Designing a minibinder against a bacterial glutathione peroxidase

The target is a bacterial glutathione peroxidase, from a family of enzymes that reduce peroxides. Its sequence is: MTTLHDFTATTLDGREQPLSAYAGKVVLVVNTASQCGFTPQYEGLEQLWRDFKQEGFVVLGFPCDQFGHQEPGTEEEIADFCSRNYGVTFPMFEKVDVNGPGAHPLWAWLRGERSGVMGDAIKWNFTKFLVGRDGRVIRRFAPRTAPAQLAGSIESALAHDEAPGHVG

The starting design is a helical minibinder of 75 residues: MFEEFYPYLSRRRLFRLLDAMGRRANYSPESIQYMRDLVDAALDAEDYELVKDIMSDLYMAVGPGFEEIADRVLR

Here is the predicted structure of the unmutated complex.
Amino acid sequence: MTTLHDFTATTLDGREQPLSAYAGKVVLVVNTASQCGFTPQYEGLEQLWRDFKQEGFVVLGFPCDQFGHQEPGTEEEIADFCSRNYGVTFPMFEKVDVNGPGAHPLWAWLRGERSGVMGDAIKWNFTKFLVGRDGRVIRRFAPRTAPAQLAGSIESALAHDEAPGHVG
Amino acid sequence: MFEEFYPYLSRRRLFRLLDAMGRRANYSPESIQYMRDLVDAALDAEDYELVKDIMSDLYMAVGPGFEEIADRVLR
């Protein structure tokens, strides 16, 4: 069974990062852009990261230029933008494609998960995938859903140790 | 609540609103055209959630002044 932990992604500064490093954490995976009406969501994403990181939560941001050409910059320019404008401290990754034949394998998996959880193509910037501690996708959230609205789902995921055998 | 109205506008009125909001928000002509094409395809496919997502992006990008634009364009 394929999980989040079977993938590797390149960090914004060019380092190969196995996603197995996030095993046991609840992970929010987001495609981002710096020239989008939803770009201020970076602030809410950073707040979620700060609120929950001590409980085993992390946000992974993936810049993507496929939706309206709204992330045209280099990785260096993207890093500078995120840091200077929104104080982003959660992990950011190299710009990727999320749809089409050149899509990063992680994003191809998120879209087309064999379980049927994530069947639809990515359709816009700031699409969010919540992934459990076991690396399985829990839920997909629409671009317009503000990060603060995810707090309850994150709390619920943090309380579930991959269905930790509690008698329901 | 404005996102509840977008799928119910005529396609002509929706595109006038989209164009006006995109220009006000300083989106490039290429980005505006991409949004038009995507909304057009979404309407044909009855993917009204996608229409709401695109128009919500424009709404957030415009910020203050949305009502003025909507009043002018949708009269």

The site on the target is made mostly of loops. One stretch runs through Q35, C36 and G37 to the helical residue F38, and another holds Q66, F67, G68 and Q70. The rest comes from K123 and W124 and from A142, P143 and R144. The binder faces this surface with its third and fourth helices and nearby loops.

All structures and effects on binding here are computed, reflecting how a structure prediction model judges the interface, and none is measured. Each candidate adds mutations to the best binder so far, called the working design, and is compared with it.

What do D47Y, L50D and D57F do together? Prediction: computed binding goes down. In the starting binder, D47 forms a salt bridge with target K123, and L50 rests against the same lysine. Binder D57 hydrogen bonds to the target's G37 backbone and W124, and touches F38. The candidate has no reliable placement on the target. Losing those polar contacts is a plausible cause, but the three mutations cannot be separated.

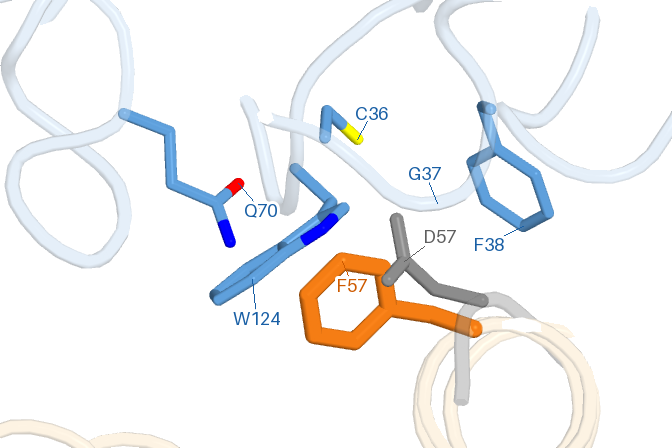
D57F near target G37, F38 and W124, with the old side chain in gray, the new one in orange and target residues in blue. Only one of the repeated predictions is pictured each time, with dashes for its possible hydrogen bonds; the discussion ignores those that don't recur across predictions.

How does the binder respond to L38F, L50F and D53E? Prediction: the set is deleterious. Binder L38 and L50 originally lie against target W124 and K123, while D53 touches P143 and pairs with R144. The model cannot place the candidate with confidence. Each mutation keeps the general chemistry but adds bulk or length, so crowding may be the problem.

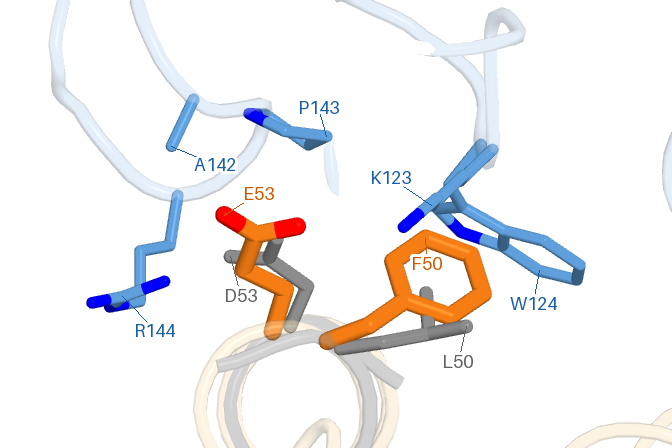
D53E and L50F laid onto the earlier design's pose, near target K123, W124, P143 and R144.

What about E49L, in the fourth helix? Prediction: it underperforms in silico. Binder E49 forms a salt bridge with target R144, which leucine cannot do, and the binding pose becomes uncertain. This suggests that the negative charge helps hold the binder in place.

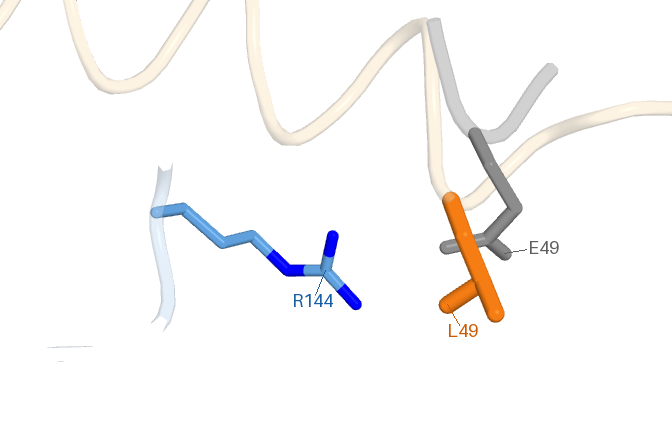
E49L beside target R144.

How does Y27H fare, in the loop before the third helix? Prediction: the mutation is neutral, so the starting binder remains the working design. The tyrosine hydrogen bonds to the backbone of target G37, whereas histidine only grazes target Q35 and Q70. Elsewhere, binder Y34 gains a hydrogen bond to the target's Q66 backbone, and binder S31 loses its packing against target G68. These changes may roughly cancel.

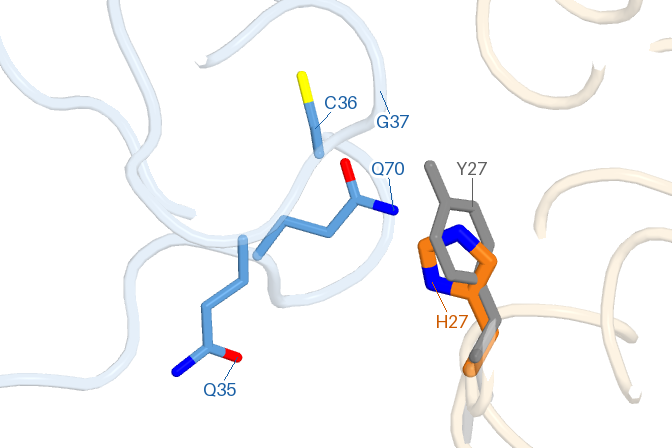
Y27H with target Q35, C36, G37 and Q70.

What happens with S31L, in the third helix? Prediction: computed binding drops. Binder S31 sits against target G68 and hydrogen bonds to Q70. With leucine there, no dependable pose emerges. Glycine lets a partner come very close to the backbone, and a larger side chain with no hydroxyl probably suits that spot poorly.

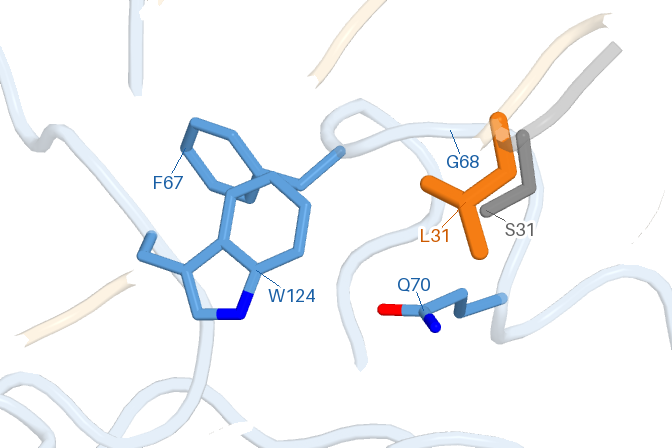
S31L with target F67, G68, Q70 and W124.

What is the effect of combining M35Y, L38M and E49K? Prediction: the candidate underperforms in silico. Binder M35 and L38 both pack against target W124. The candidate alters both and puts a positive charge where E49 pairs with target R144. Its placement is uncertain, and either disturbed packing or charge repulsion could be responsible.

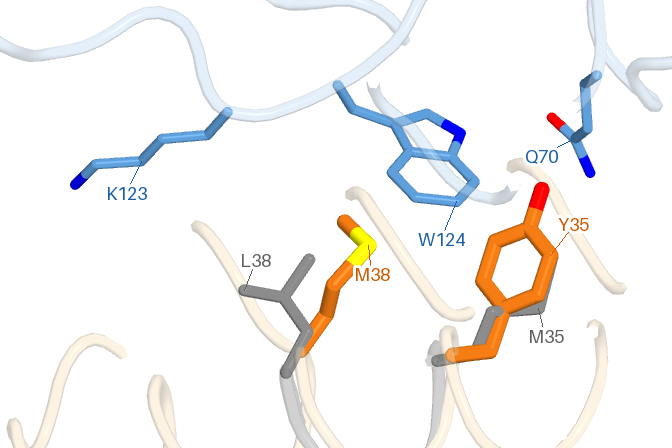
L38M and M35Y laid onto the earlier design's pose, near target Q70, K123 and W124.

And L50F with I54E and D57V? Prediction: together they are deleterious. Binder L50 contacts target K123, I54 lies against W124, and D57 hydrogen bonds to W124 and the G37 backbone. The model finds no convincing arrangement for the candidate. A charge now replaces a hydrophobic contact and valine cannot make the aspartate's hydrogen bonds, though neither change is isolated here.

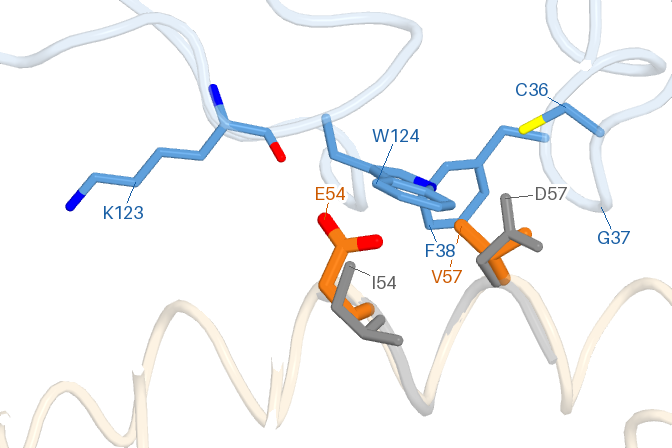
D57V and I54E laid onto the earlier design's pose, near target G37, F38, K123 and W124.

What does S31T do? Prediction: computed binding goes up, and this candidate becomes the working design. Where serine hydrogen bonds to target Q70, threonine bonds to the G68 backbone and packs against both residues. Binder D57 loses its packing against target G37 but keeps its hydrogen bonds. Set beside the leucine result, this suggests that the position has room for an extra methyl group and benefits from keeping a hydroxyl.

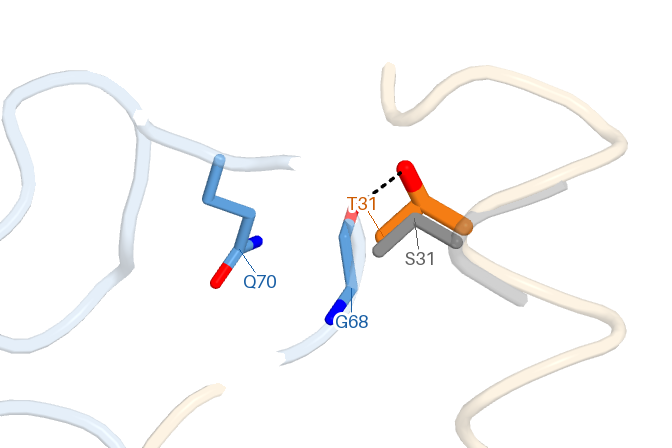
S31T with target G68 and Q70.

How do Y27L, K52E and I54Y perform on this background? Prediction: the combination is strongly deleterious. In the working design, Y27 bonds to the target's G37 backbone, K52 lies against the like-charged R144, and I54 packs on W124. The candidate cannot be placed reliably. Glutamate might be expected to suit the arginine, but any benefit could be masked by removing the ring at binder position 27 or adding one at 54.

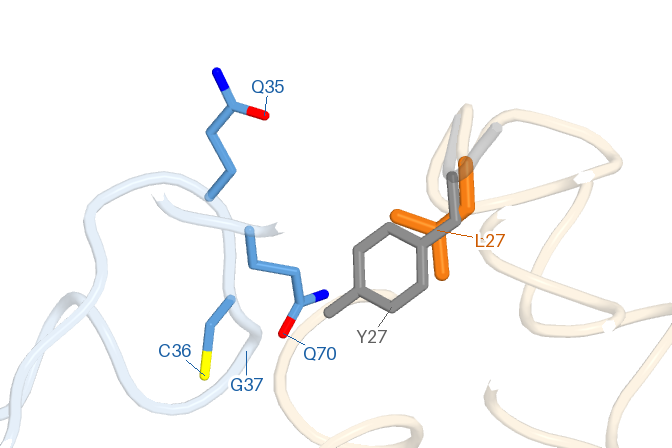
Y27L laid onto the earlier design's pose, near target Q35, C36, G37 and Q70.

What follows from Y34K? Prediction: computed binding falls sharply. From the third helix, binder Y34 lies against target F67, G68 and W124. With lysine, the model no longer settles on a pose. A flexible, charged chain is probably a poor substitute for a flat ring between two aromatic residues.

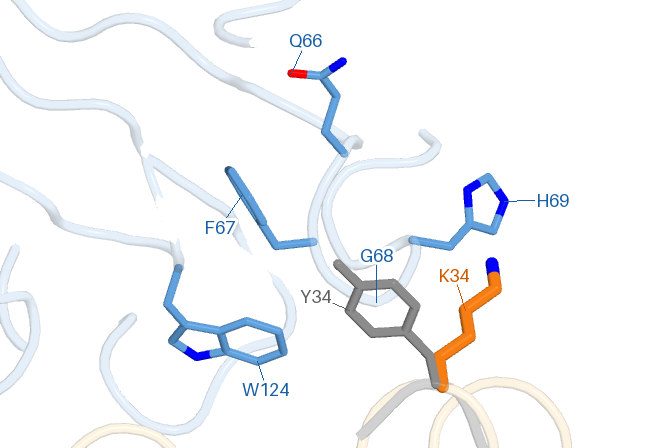
Y34K laid onto the earlier design's pose, near target Q66, F67, G68 and W124.

How about Y27S? Prediction: it underperforms badly in silico. Serine keeps a hydroxyl but is probably too short to reach the target's G37 backbone as tyrosine does, and the pose is left in doubt. Histidine also gives up that hydrogen bond yet is tolerated in the starting binder, so the size or shape of a ring may matter more than the bond alone.

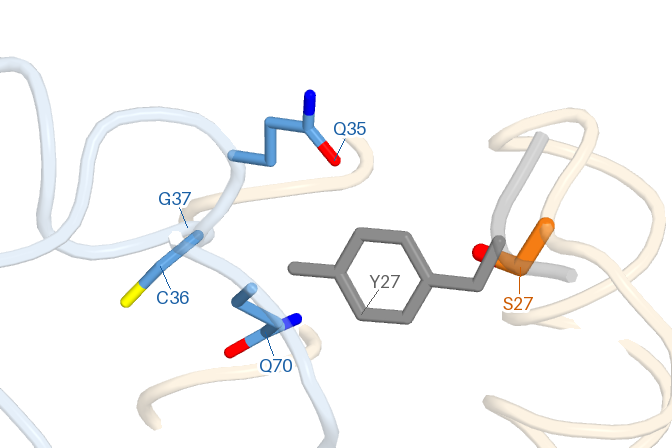
Y27S laid onto the earlier design's pose, near target Q35, C36, G37 and Q70.

What does E49K do by itself? Prediction: the mutation is highly deleterious. The glutamate's salt bridge with target R144 gives way to a likely repulsion, and no trustworthy pose remains. This mutation could therefore account for the earlier loss alongside M35Y and L38M, whose own effects stay unknown.

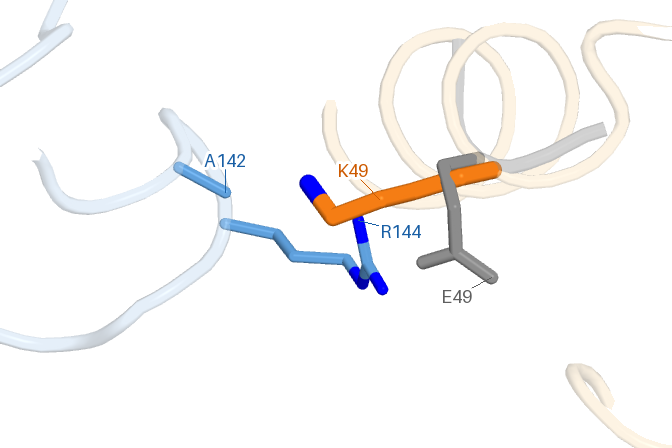
E49K laid onto the earlier design's pose, near target A142 and R144.

Where does E49R leave the binder? Prediction: computed binding again goes far down. Arginines can stack on one another, but the model offers no confident arrangement in place of the salt bridge to target R144. Leucine, lysine and arginine all do worse at binder position 49, and the simplest reading is that it needs an acid.

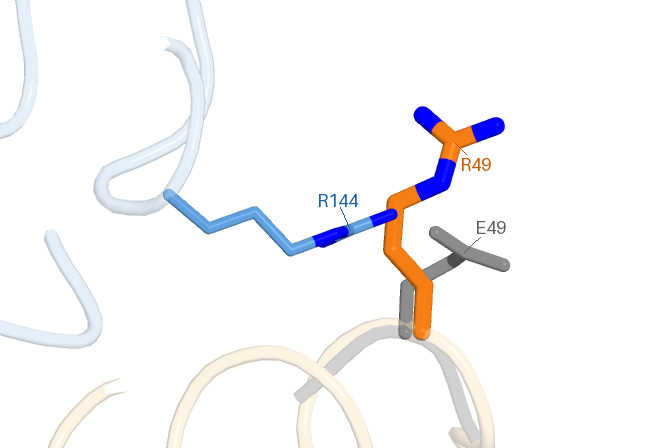
E49R laid onto the earlier design's pose, beside target R144.

What is the result of D57Y? Prediction: the candidate falls well below the working design in silico. Binder D57 hydrogen bonds to both the target's G37 backbone and W124 while touching F38. Tyrosine leaves the binder without a clear placement, as do the earlier combinations containing phenylalanine or valine here. The spot seems to call for a compact hydrogen bond acceptor, despite its aromatic neighbors.

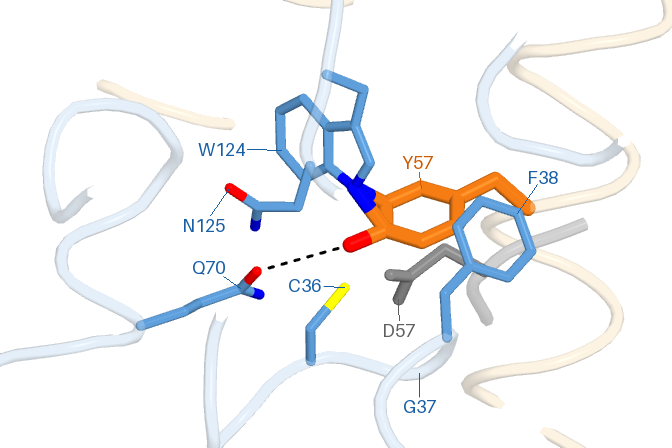
D57Y with target G37, F38, Q70 and W124.

What about K52L, in the fourth helix? Prediction: it is strongly beneficial and joins S31T in the working design. Binder K52 packs against target R144 but brings a positive charge close to it. Leucine keeps the packing without the charge, so the gain likely reflects relieved repulsion and a good nonpolar contact with the arginine. K52E also removes the positive charge, but it appears only with two other mutations and cannot be judged alone.

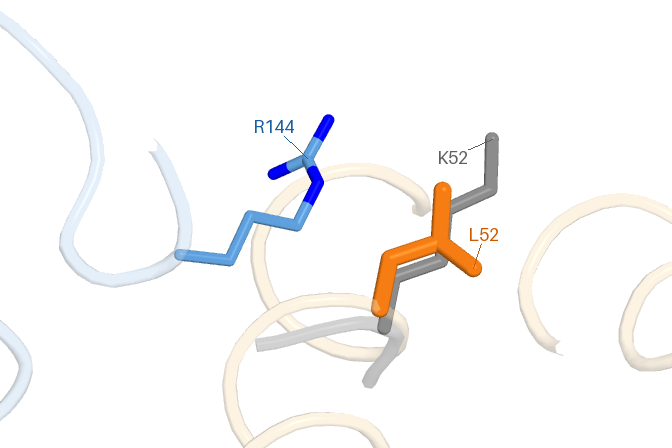
K52L beside target R144.

How does M60E affect the interface? Prediction: computed binding is about unchanged, and the working design keeps methionine. Both side chains lie against target G37 and F38. Glutamate's carbon chain may supply enough of that contact while its charged tip stays exposed to water.

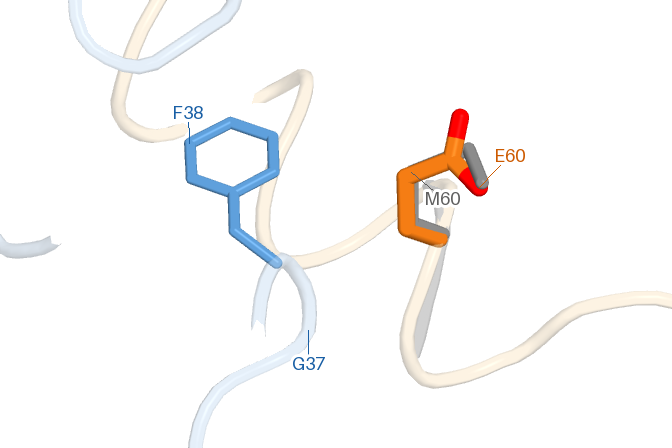
M60E with target G37 and F38.

What do P7L, A45E and S56A do together? Prediction: the candidate outperforms the working design in silico, and all three are kept. Binder position 7, in the first helix, has no consistent target contact before or after. A45 touches target M118, a contact that glutamate does not maintain, and A56 packs against target F38 and R144 just as serine does. The contacts do not explain the gain. Leucine and alanine favor helices more than proline and serine do, which may help, but no single mutation can take the credit.

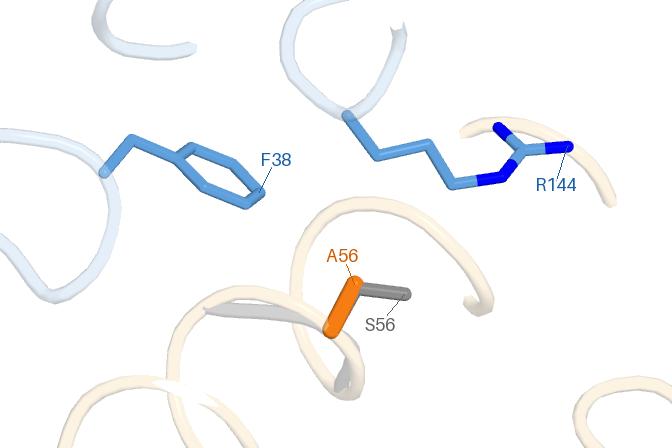
S56A with target F38 and R144.

That candidate is the best overall, carrying P7L, S31T, A45E, K52L and S56A. Its computed binding is far above that of the starting design, and its interface is modelled with confidence. In it, binder E3 also forms a salt bridge with target R144, and Y34 hydrogen bonds to the target's Q66 backbone. The final sequence is: MFEEFYLYLSRRRLFRLLDAMGRRANYSPETIQYMRDLVDAALDEEDYELVLDIMADLYMAVGPGFEEIADRVLR

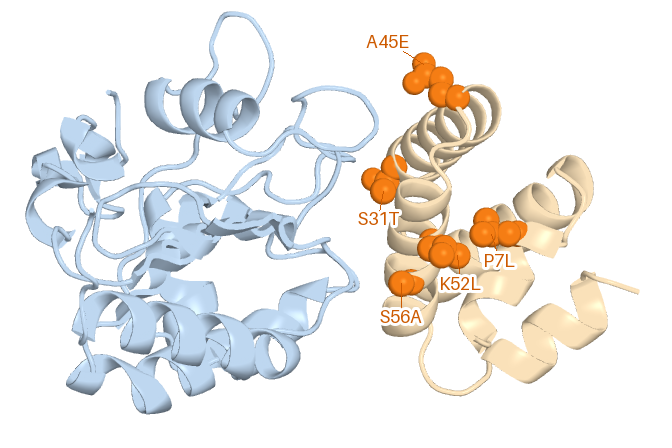
The final complex, with the target in pale blue, the binder in pale orange and side chains that differ from the start as orange spheres.

For this target, the predictions favor surrounding R144 with acidic and nonpolar side chains. The clearest evidence supports glutamate at binder position 49 and leucine at 52, with E3, D53 and A56 completing the modelled contacts. Positive charge at 49 or 52 is best avoided.

Around target W124, the predictions favor an aromatic ring at binder position 34 and aspartate at 57, which also bonds to the target's G37 backbone. Lysine at 34 and tyrosine at 57 are both predicted to be very costly. Binder M35, L38 and I54 pack against the tryptophan, while D47 and L50 engage target K123. These five, like D53, are changed only in combinations that lower computed binding, so keeping them is the cautious choice.

Along the target's glycine-containing loops, the predictions favor a small hydroxyl-bearing residue at binder position 31, threonine over serine and well away from the bulk of leucine. Position 27 appears to need a ring, with tyrosine and histidine comparable and serine much poorer. Position 60 is more forgiving, accepting either methionine or glutamate against target G37 and F38.